User: What surface of the target does this binder cover? The target is an HTH arsR-type domain-containing protein from Cyanobacteriota, and the design is a 76-residue minibinder.

Target sequence: MLDSFSPQTSSVVLASVAEYFKVLSEVSRLQILSCLQLGAMNGKEIAEATGLGQANLSKHLKALTQAGIISRQPQGVSVYYQITDPVIYDLCQVVCDRISQQMRQRAREFESLPAFHLPK

Starting binder: GESPEREARRRYAIEYLRAFREILERLPGPASEPDEIYALLFLLWNRRRGRPPEATAEAYLRLVREGVIPLTRAAQ

The two are predicted to dock like this:
């Protein structure tokens, strides 16, 4: 019924976009997300993988949850976290593609790209 | 116990983040935040292709030594 496009609505959307990128601008949070790309994990598993202290991890998980990037899911006696925002996968792909493009440009100075071909 | 598939994913996550920390420890000089992010993304890109974490870390460090992967020590 009401239009979703108004100056106030556009300003709120831009602020939300800015907050989203601020949340992602922490290496610790990117490490957490790298674990969760492999599947849902509880806090103990994430702490073991990342090496983050309990208070630090809890702060980052709260921030990621509040931003809608991950969700908390009770499963029995444990609480599991999982990625719920598919944009995370797209962002990783876009950045990785840019990194690959930069390496191909440099590879013309080295005449090949054998560095990514590992033996069996 | 937990499923073999879930336990395997957990171990893989631990191994890859250990490789990430090894890269940061072995870089020539302190890592800038852009260098840390780039290293992590390089590892994740190779992880998606099923490459072993230790071999990926060694490849990254070799590429840095050869100048293929630039370090961002001098910001603009």
């Amino acid at each position: 019924m009401l239009d979703s496009f108004s100056p106030q609505t556009s300003s709120v959307v831009l602020a939300s976009v800015a907050e989203y990128f601020k949340v992602l601008s922490e290496v610790s949070r990117l490490q957490i997300l790298s674990c969760l790309q492999l599947g849902a994990m509880n806090g103990k598993e994430i702490a073991e993988a990342t090496g983050l202290g309990q208070a630090n991890l809890s702060k980052h998980l709260k921030a990621l949850t509040q931003a809608g990037i991950i969700s908390r899911q009770p499963q029995g006696v444990s609480v599991y976290y999982q990625i719920t925002d598919p944009v995370i996968y797209d962002l990783c792909q876009v950045v990785c593609d840019r990194i690959s493009q930069q390496m191909r440009q440099r590879a013309r100075e080295f005449e090949s790209l054998p560095a990514f071909h590992l033996p069996k | 116990g937990e499923s073999p598939e879930r336990e395997a994913r957990r171990r893989y996550a631990i191994e890859y983040l250990r490789a990430f920390r090894e890269i940061l420890e072995r870089l020539p000089g302190p890592a800038s935040e852009p260098d840390e992010i780039y290293a992590l993304l390089f590892l994740l890109w190779n992880r998606r292709r099923g490459r072993p974490p230790e071999a990926t870390a060694e490849a990254y460090l070799r590429l840095v030594r050869e100048g293929v992967i630039p370090l961002t020590r001098a910001a603009q």

Reply: It covers a mostly helical surface. Binder helix 1 lies along the target's Gln31, Cys35, Leu38 and Ala49, beside the acidic Glu45 and Glu48. Helix 2 spans a largely nonpolar stretch from the target's Val27 and Leu30 to its Cys96, Ile99 and Met103, and a later binder loop reaches target Arg106. Every structure and binding outcome here is computed, with nothing measured. Each step edits the binder and is compared with the incumbent, the best design so far.

User: How does Leu17Ser+Tyr38Phe fare?

Reply: Predicted binding is reduced. In the starting binder, Leu17 rests against target Gln31, Ala49 and Thr50, and Tyr38 against target Ile99 and Met103. The variant has no reliable placement. Serine plausibly gives up useful nonpolar contact, but its effect cannot be separated from the loss of the tyrosine hydroxyl.

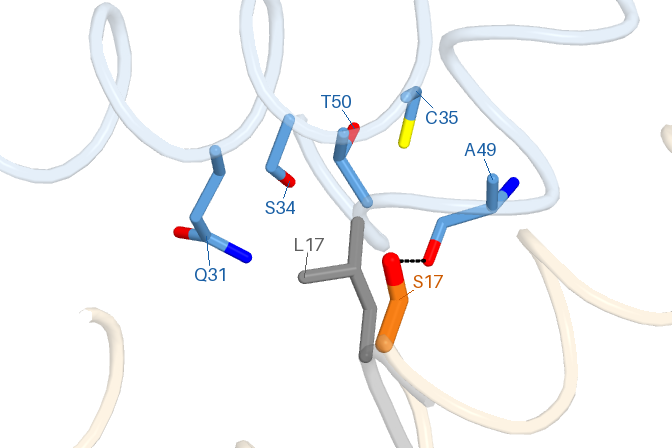
Leu17Ser, with the old side chain in gray, the new one in orange, and target residues including Gln31, Ala49 and Thr50 in blue. Throughout, dashed lines are the polar contacts of just the one model drawn; the text goes by what most predictions agree on, which may be fewer bonds.

User: What about Tyr38Val+Arg48Thr+Arg51Trp+Ala59Leu?

Reply: It scores far below the incumbent. Besides shrinking binder Tyr38, it replaces Arg51, which leans on target Leu118, and the binder's Arg48 and Ala59, which only graze the target. The new complex is too uncertain to show which edit matters.

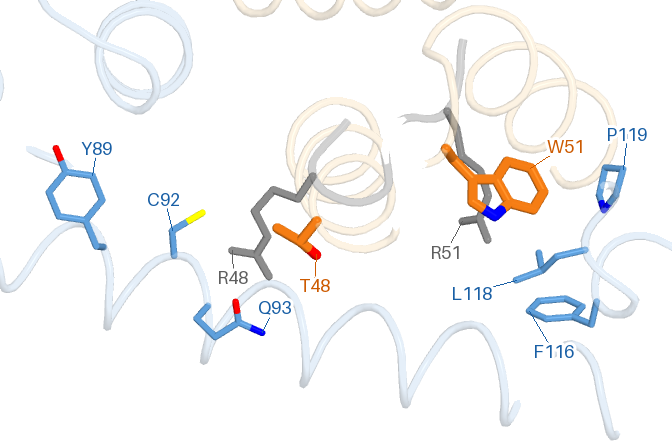
Arg51Trp+Arg48Thr near target Cys92, Gln93, Phe116 and Leu118.

User: And Ile37Phe+Tyr38Met+Phe42Met+Glu66Met?

Reply: The calculation strongly disfavors it. Binder Ile37 normally meets target Val27 and Leu30, Tyr38 and Phe42 share target Met103, and Glu66 has no lasting partner. No dependable arrangement emerges. The replacements are all hydrophobic, which suggests that this surface needs the right shape as well as nonpolar chemistry.

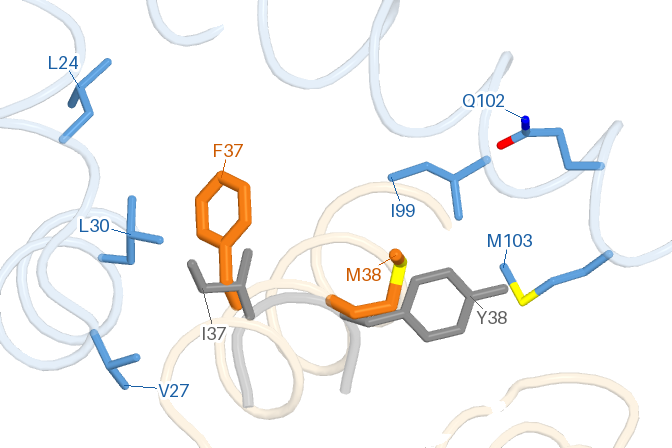
Ile37Phe+Tyr38Met beside target Val27, Leu30, Ile99 and Met103.

User: What does Tyr38Arg do alone?

Reply: Predicted binding is essentially unchanged, and the incumbent stays. The tyrosine's contacts with target Ile99 and Met103 disappear, arginine finds no regular partner, and binder Pro70 leaves target Arg106. The ring at this position therefore seems dispensable.

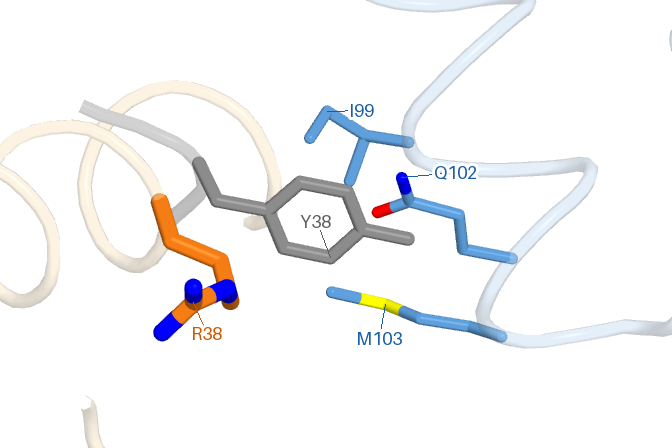
Tyr38Arg with target Ile99, Gln102 and Met103.

User: How does Glu33Phe compare?

Reply: It scores below the incumbent. Binder Glu33 only brushes target Ser25 and Val27, and the variant cannot be placed with confidence. Such light contacts do not explain the loss.

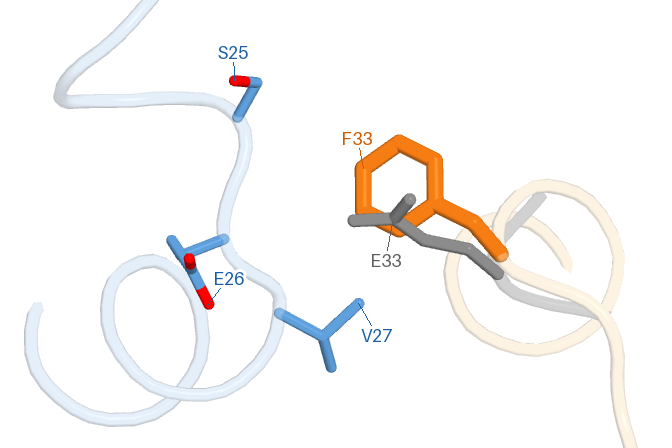
Glu33Phe near target Ser25, Glu26 and Val27.

User: What happens with Ala13Trp+Pro70Trp?

Reply: The pair is predicted to weaken binding greatly. Binder Ala13 sits against target Cys35, and Pro70 against target Arg106. Tryptophan may not fit where a methyl group did, and replacing proline may loosen the loop, but there is no trustworthy structure to settle either idea.

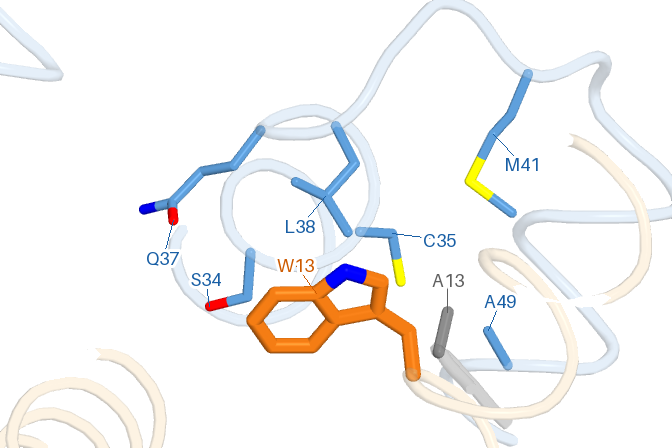
Ala13Trp among target Cys35, Leu38, Met41 and Ala49.

User: And the step with Arg10Val+Trp45Tyr?

Reply: Predicted binding is improved, and this becomes the incumbent. Binder position 10 gives up a salt bridge to target Glu48, while valine keeps contact with target Glu45 and adds Met41. At binder position 45, tryptophan lay on target Cys96, whereas tyrosine touches target Ser100 and hydrogen-bonds to Arg104. Binder Val68 also settles against target Arg106, and Tyr12 leaves target Leu38. Either the new nonpolar contact or a hydroxyl suited to polar neighbors could account for the gain.

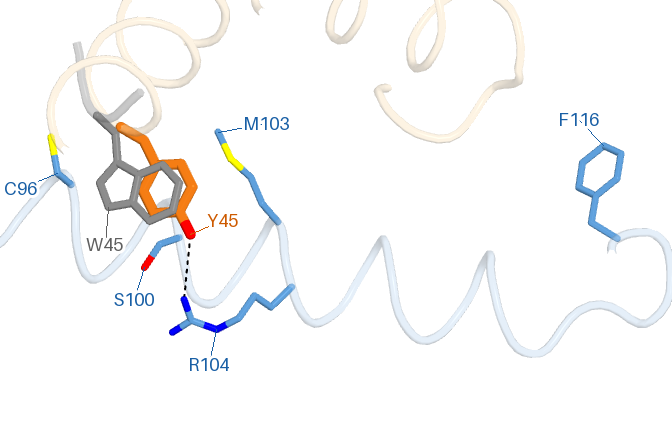
Trp45Tyr beside target Cys96, Ser100 and Arg104.

User: What comes of Ala13Leu+Phe20Leu+Leu40Val+Arg47Trp?

Reply: Predicted binding falls sharply, with no credible bound arrangement. Binder Ala13 had touched target Cys35, Phe20 and Leu40 had shared target Gln31, and Arg47 had hydrogen-bonded to target Gln37 and the Ser34 backbone. Crowding at the alanine site, thinner packing and lost hydrogen bonds are all possible causes.

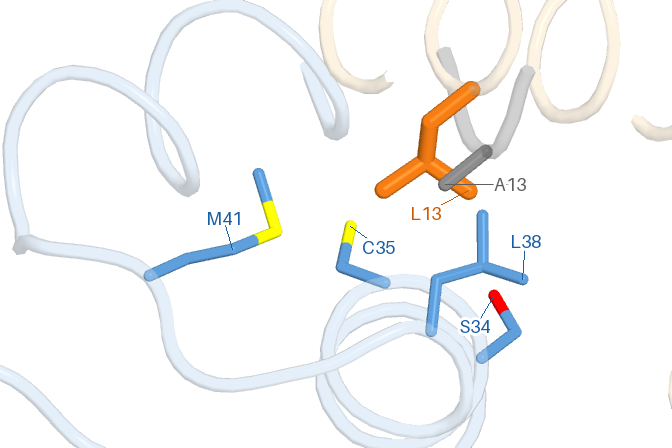
Ala13Leu with target Ser34, Cys35, Leu38 and Met41.

User: How about Arg47Leu+Arg48His?

Reply: This is heavily disfavored by the calculation. A leucine side chain cannot supply binder Arg47's hydrogen bonds, and histidine has less reach than binder Arg48, which lies along target Gln93 and Cys96. These remain inferences, since the variant's position on the target is unresolved.

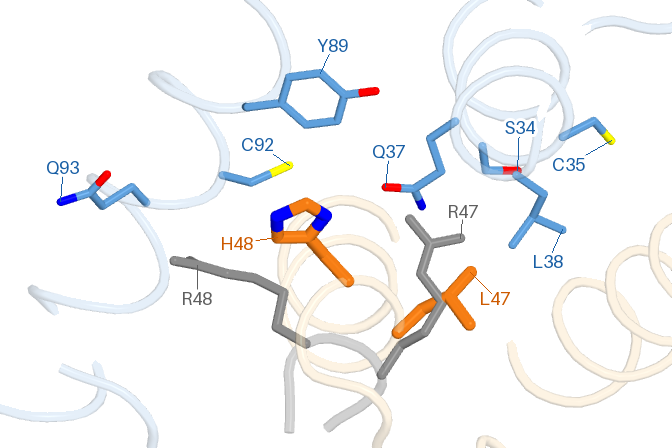
Arg47Leu+Arg48His near target Ser34, Gln37, Leu38 and Gln93.

User: What is the result for Leu17Phe+Arg65Glu?

Reply: It scores far below the incumbent. Phenylalanine touches the same target residues as leucine, Gln31, Cys35, Ala49 and Thr50, but other contacts give way. Binder Ala13 leaves target Cys35, Arg6 loses its hydrogen bond to the target's Ala40 backbone, and Arg47 loses its bond to target Gln37. The larger ring may wedge helix 1 outward. Binder position 65 has no persistent contact before or after, though its charge reversal could also matter.

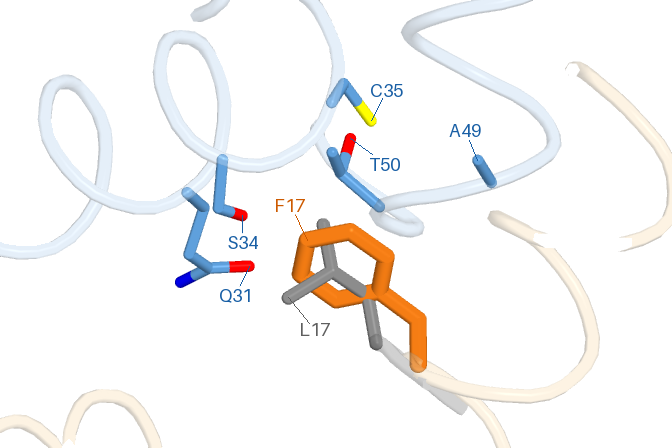
Leu17Phe against target Gln31, Cys35, Ala49 and Thr50.

User: And for Tyr38Glu+Leu41Phe?

Reply: The calculation favors it, so both edits carry forward. Binder Phe41 keeps leucine's contacts with target Val95 and Ile99 and extends to Cys92 and Cys96, probably filling this nonpolar patch more completely. Binder Glu38 rests on target Met103, replacing tyrosine's contact with target Ile99 and its hydrogen bond to Arg106. The ring is an attractive explanation, but this step does not isolate it.

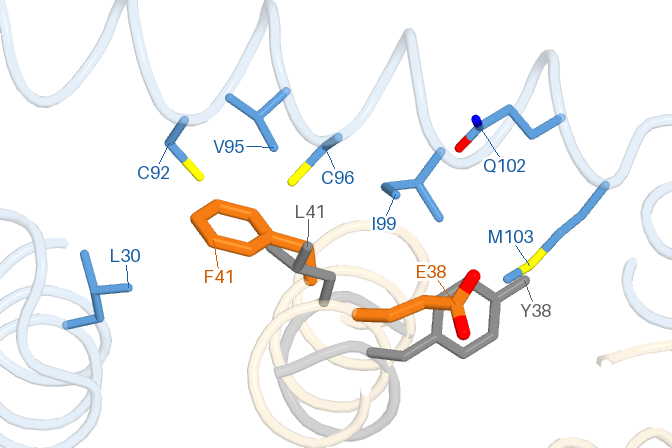
Leu41Phe+Tyr38Glu with target Cys92, Val95, Cys96, Ile99 and Met103.

User: What does Glu36Gln do?

Reply: It is predicted to strengthen binding and joins the incumbent. Both side chains touch target Val27, so the contacts do not explain the gain. Glutamine is similar in size but neutral, and removing a negative charge in the neighborhood of target Glu26 might help.

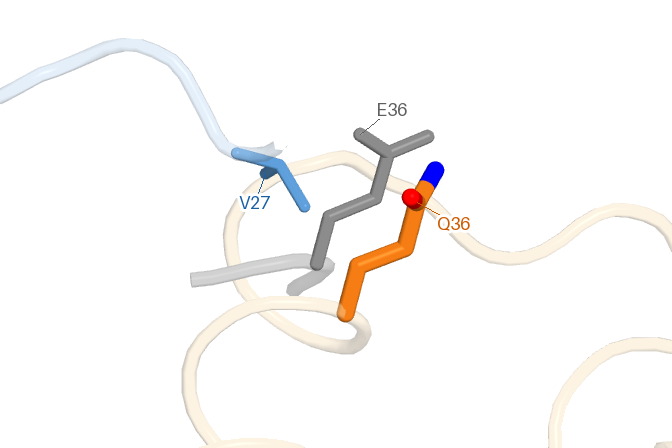
Glu36Gln beside target Val27.

User: How does Glu38Arg+Tyr45Arg turn out?

Reply: Predicted binding is reduced. In the incumbent, binder Glu38 now forms a salt bridge with target Arg106; arginine loses it while still touching target Met103. Binder Arg45 stays on target Cys96 and Ser100 and hydrogen-bonds to the serine, but it puts positive charge near target Arg104, formerly tyrosine's hydrogen-bond partner. Repulsion from this basic stretch is a reasonable inference.

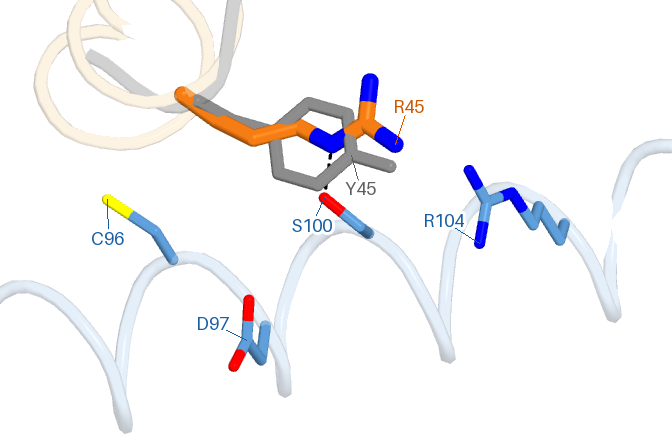
Tyr45Arg near target Cys96, Asp97, Ser100 and Arg104.

User: What about Val10Asn+Phe41Leu?

Reply: This step is disfavored. Back at leucine, binder position 41 keeps target Cys96 and Ile99 but lets go of Cys92 and Val95. Binder Asn10 still touches target Met41 and now hydrogen-bonds to Glu45. Elsewhere, binder Tyr45 reaches target Asp97, and binder Glu38 loses its salt bridge. The result fits a preference for phenylalanine, although the asparagine may share responsibility.

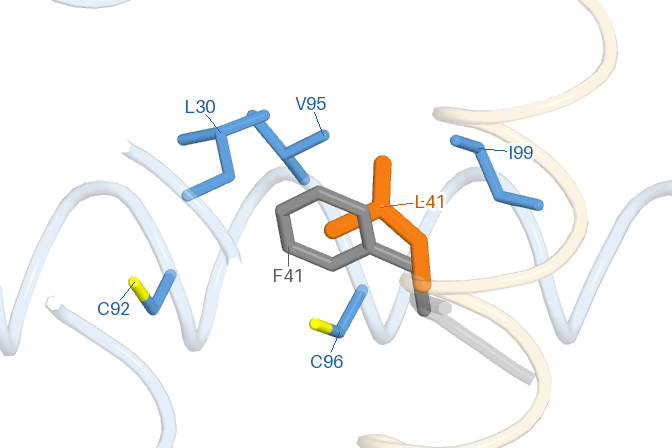
Phe41Leu among target Cys92, Val95, Cys96 and Ile99.

User: And Tyr16Phe+Thr56Ala+Glu66Arg+Val68Ile?

Reply: It scores above the incumbent and replaces it. Binder Ile68 keeps valine's contact with target Ala107, reaches Phe110, and hydrogen-bonds through its own backbone to target Arg106. Binder Phe16 and Arg66 merely skim target Ser34 and Leu113, respectively, and Ala56 has no stable contact. Binder Tyr12 regains target Leu38, while Val10 leaves target Met41 and the binder's Glu38 salt bridge opens. The larger loop side chain offers the most visible explanation, without proof that it is the cause.

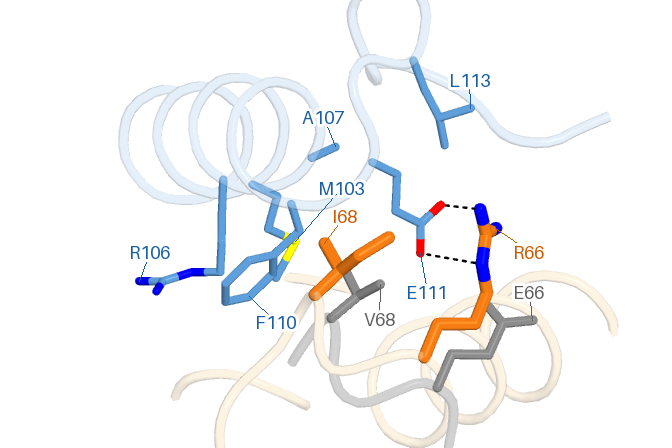
Val68Ile+Glu66Arg near target Arg106, Ala107, Phe110 and Leu113.

User: What follows from Arg47Leu+Arg48Gln+Arg49Gly+Leu63Asn?

Reply: A large drop in predicted binding. Binder position 47 loses its hold on target Ser34, Gln37 and Leu38. Binder Gln48 hydrogen-bonds to target Gln93 but lacks arginine's salt bridge to Asp97. Binder positions 49 and 63 release target Leu118 and Phe116, respectively. The salt bridge from binder Glu38 returns, apparently too little to offset such widespread losses.

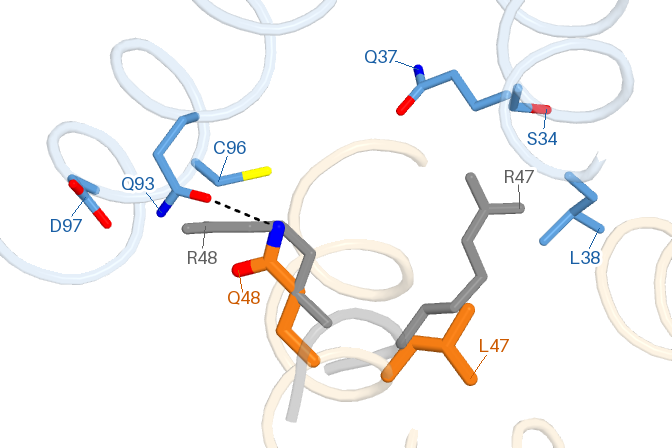
Arg48Gln+Arg47Leu with target Ser34, Gln37, Gln93 and Asp97.

User: How does Arg9Met+Ile14Trp+Ile37Trp+Arg48His compare?

Reply: It is strongly disfavored, and its placement is uncertain. In the incumbent, Arg9 hydrogen-bonds to the target's Leu38 backbone and Arg48 pairs with target Asp97. Binder Ile14 covers target Glu48 and Ala49, and Ile37 covers target Val27 and Leu30. Lost polar links, added bulk or both could be responsible.

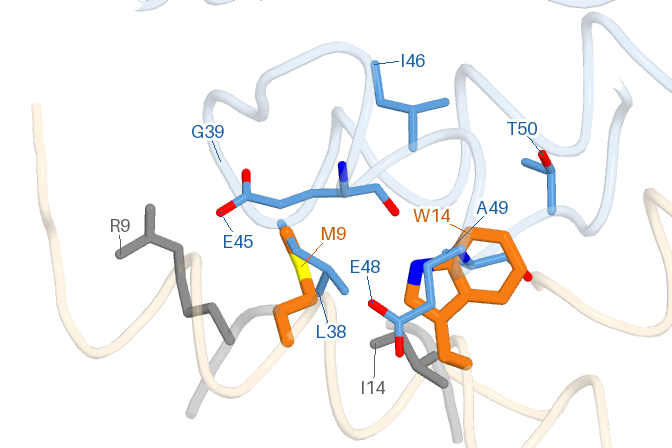
Ile14Trp+Arg9Met, overlaid on the incumbent's pose, near target Leu38, Glu45, Glu48 and Ala49.

User: And Ile14Trp+Ile69Met?

Reply: Predicted binding is about the same, so neither edit is kept. Binder Trp14 retains target Ala49 but not Glu48, and Met69 touches target Met103 as isoleucine did. Changes elsewhere may cancel: binder Leu63 gains target Met103, for example, while Glu38 loses it. Tryptophan thus seems tolerable at binder position 14, which points toward the other edits in the previous step.

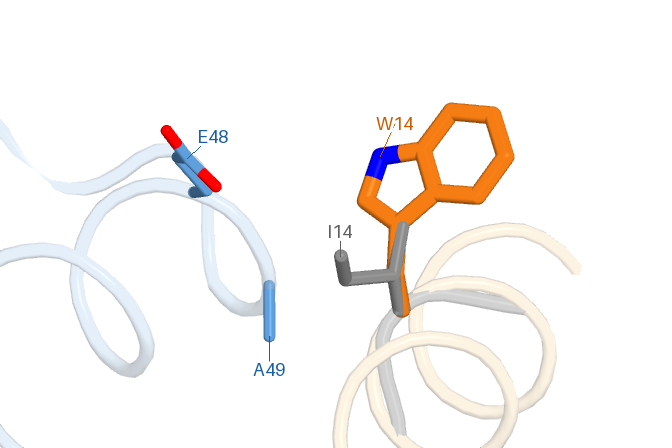
Ile14Trp beside target Glu48 and Ala49.

User: Which design comes out best overall?

Reply: The one carrying Arg10Val+Tyr16Phe+Glu36Gln+Tyr38Glu+Leu41Phe+Trp45Tyr+Thr56Ala+Glu66Arg+Val68Ile. It scores far above the start, and its interface is predicted with confidence.

Final binder: GESPEREARVRYAIEFLRAFREILERLPGPASEPDQIEALFFLLYNRRRGRPPEAAAEAYLRLVRRGIIPLTRAAQ

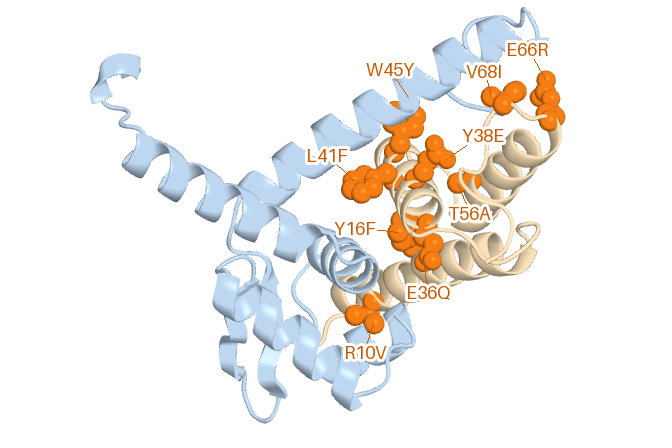
The whole final complex, with the target in pale blue, the binder in pale orange, and side chains that differ from the start as orange spheres.

User: What does this target want from a binder?

Reply: The predictions favor a closely fitted nonpolar center. On helix 2, that means phenylalanine at binder position 41 over target Cys92, Val95, Cys96 and Ile99, supported by the binder's Ile37, Leu40, Phe42 and Leu44. On helix 1, they favor keeping a small Ala13 and a medium-sized Leu17, and in the loop, an isoleucine at 68 that reaches target Phe110.

Around that center, the favored binder has valine at 10, neutral glutamine at 36 and tyrosine at 45. It keeps Arg47 for hydrogen bonds to target Ser34 and Gln37, and Arg48 for a salt bridge to target Asp97. Binder positions 14, 38 and 69 appear more forgiving, and the Glu38 salt bridge does not track predicted binding.

The predictions argue against enlarging binder positions 13 or 37, putting serine or phenylalanine at 17 or phenylalanine at 33, removing the arginines at 47 and 48, and placing positive charge beside target Arg104. Among the gains, only Glu36Gln is isolated, so most of these preferences are inferred from edits made together.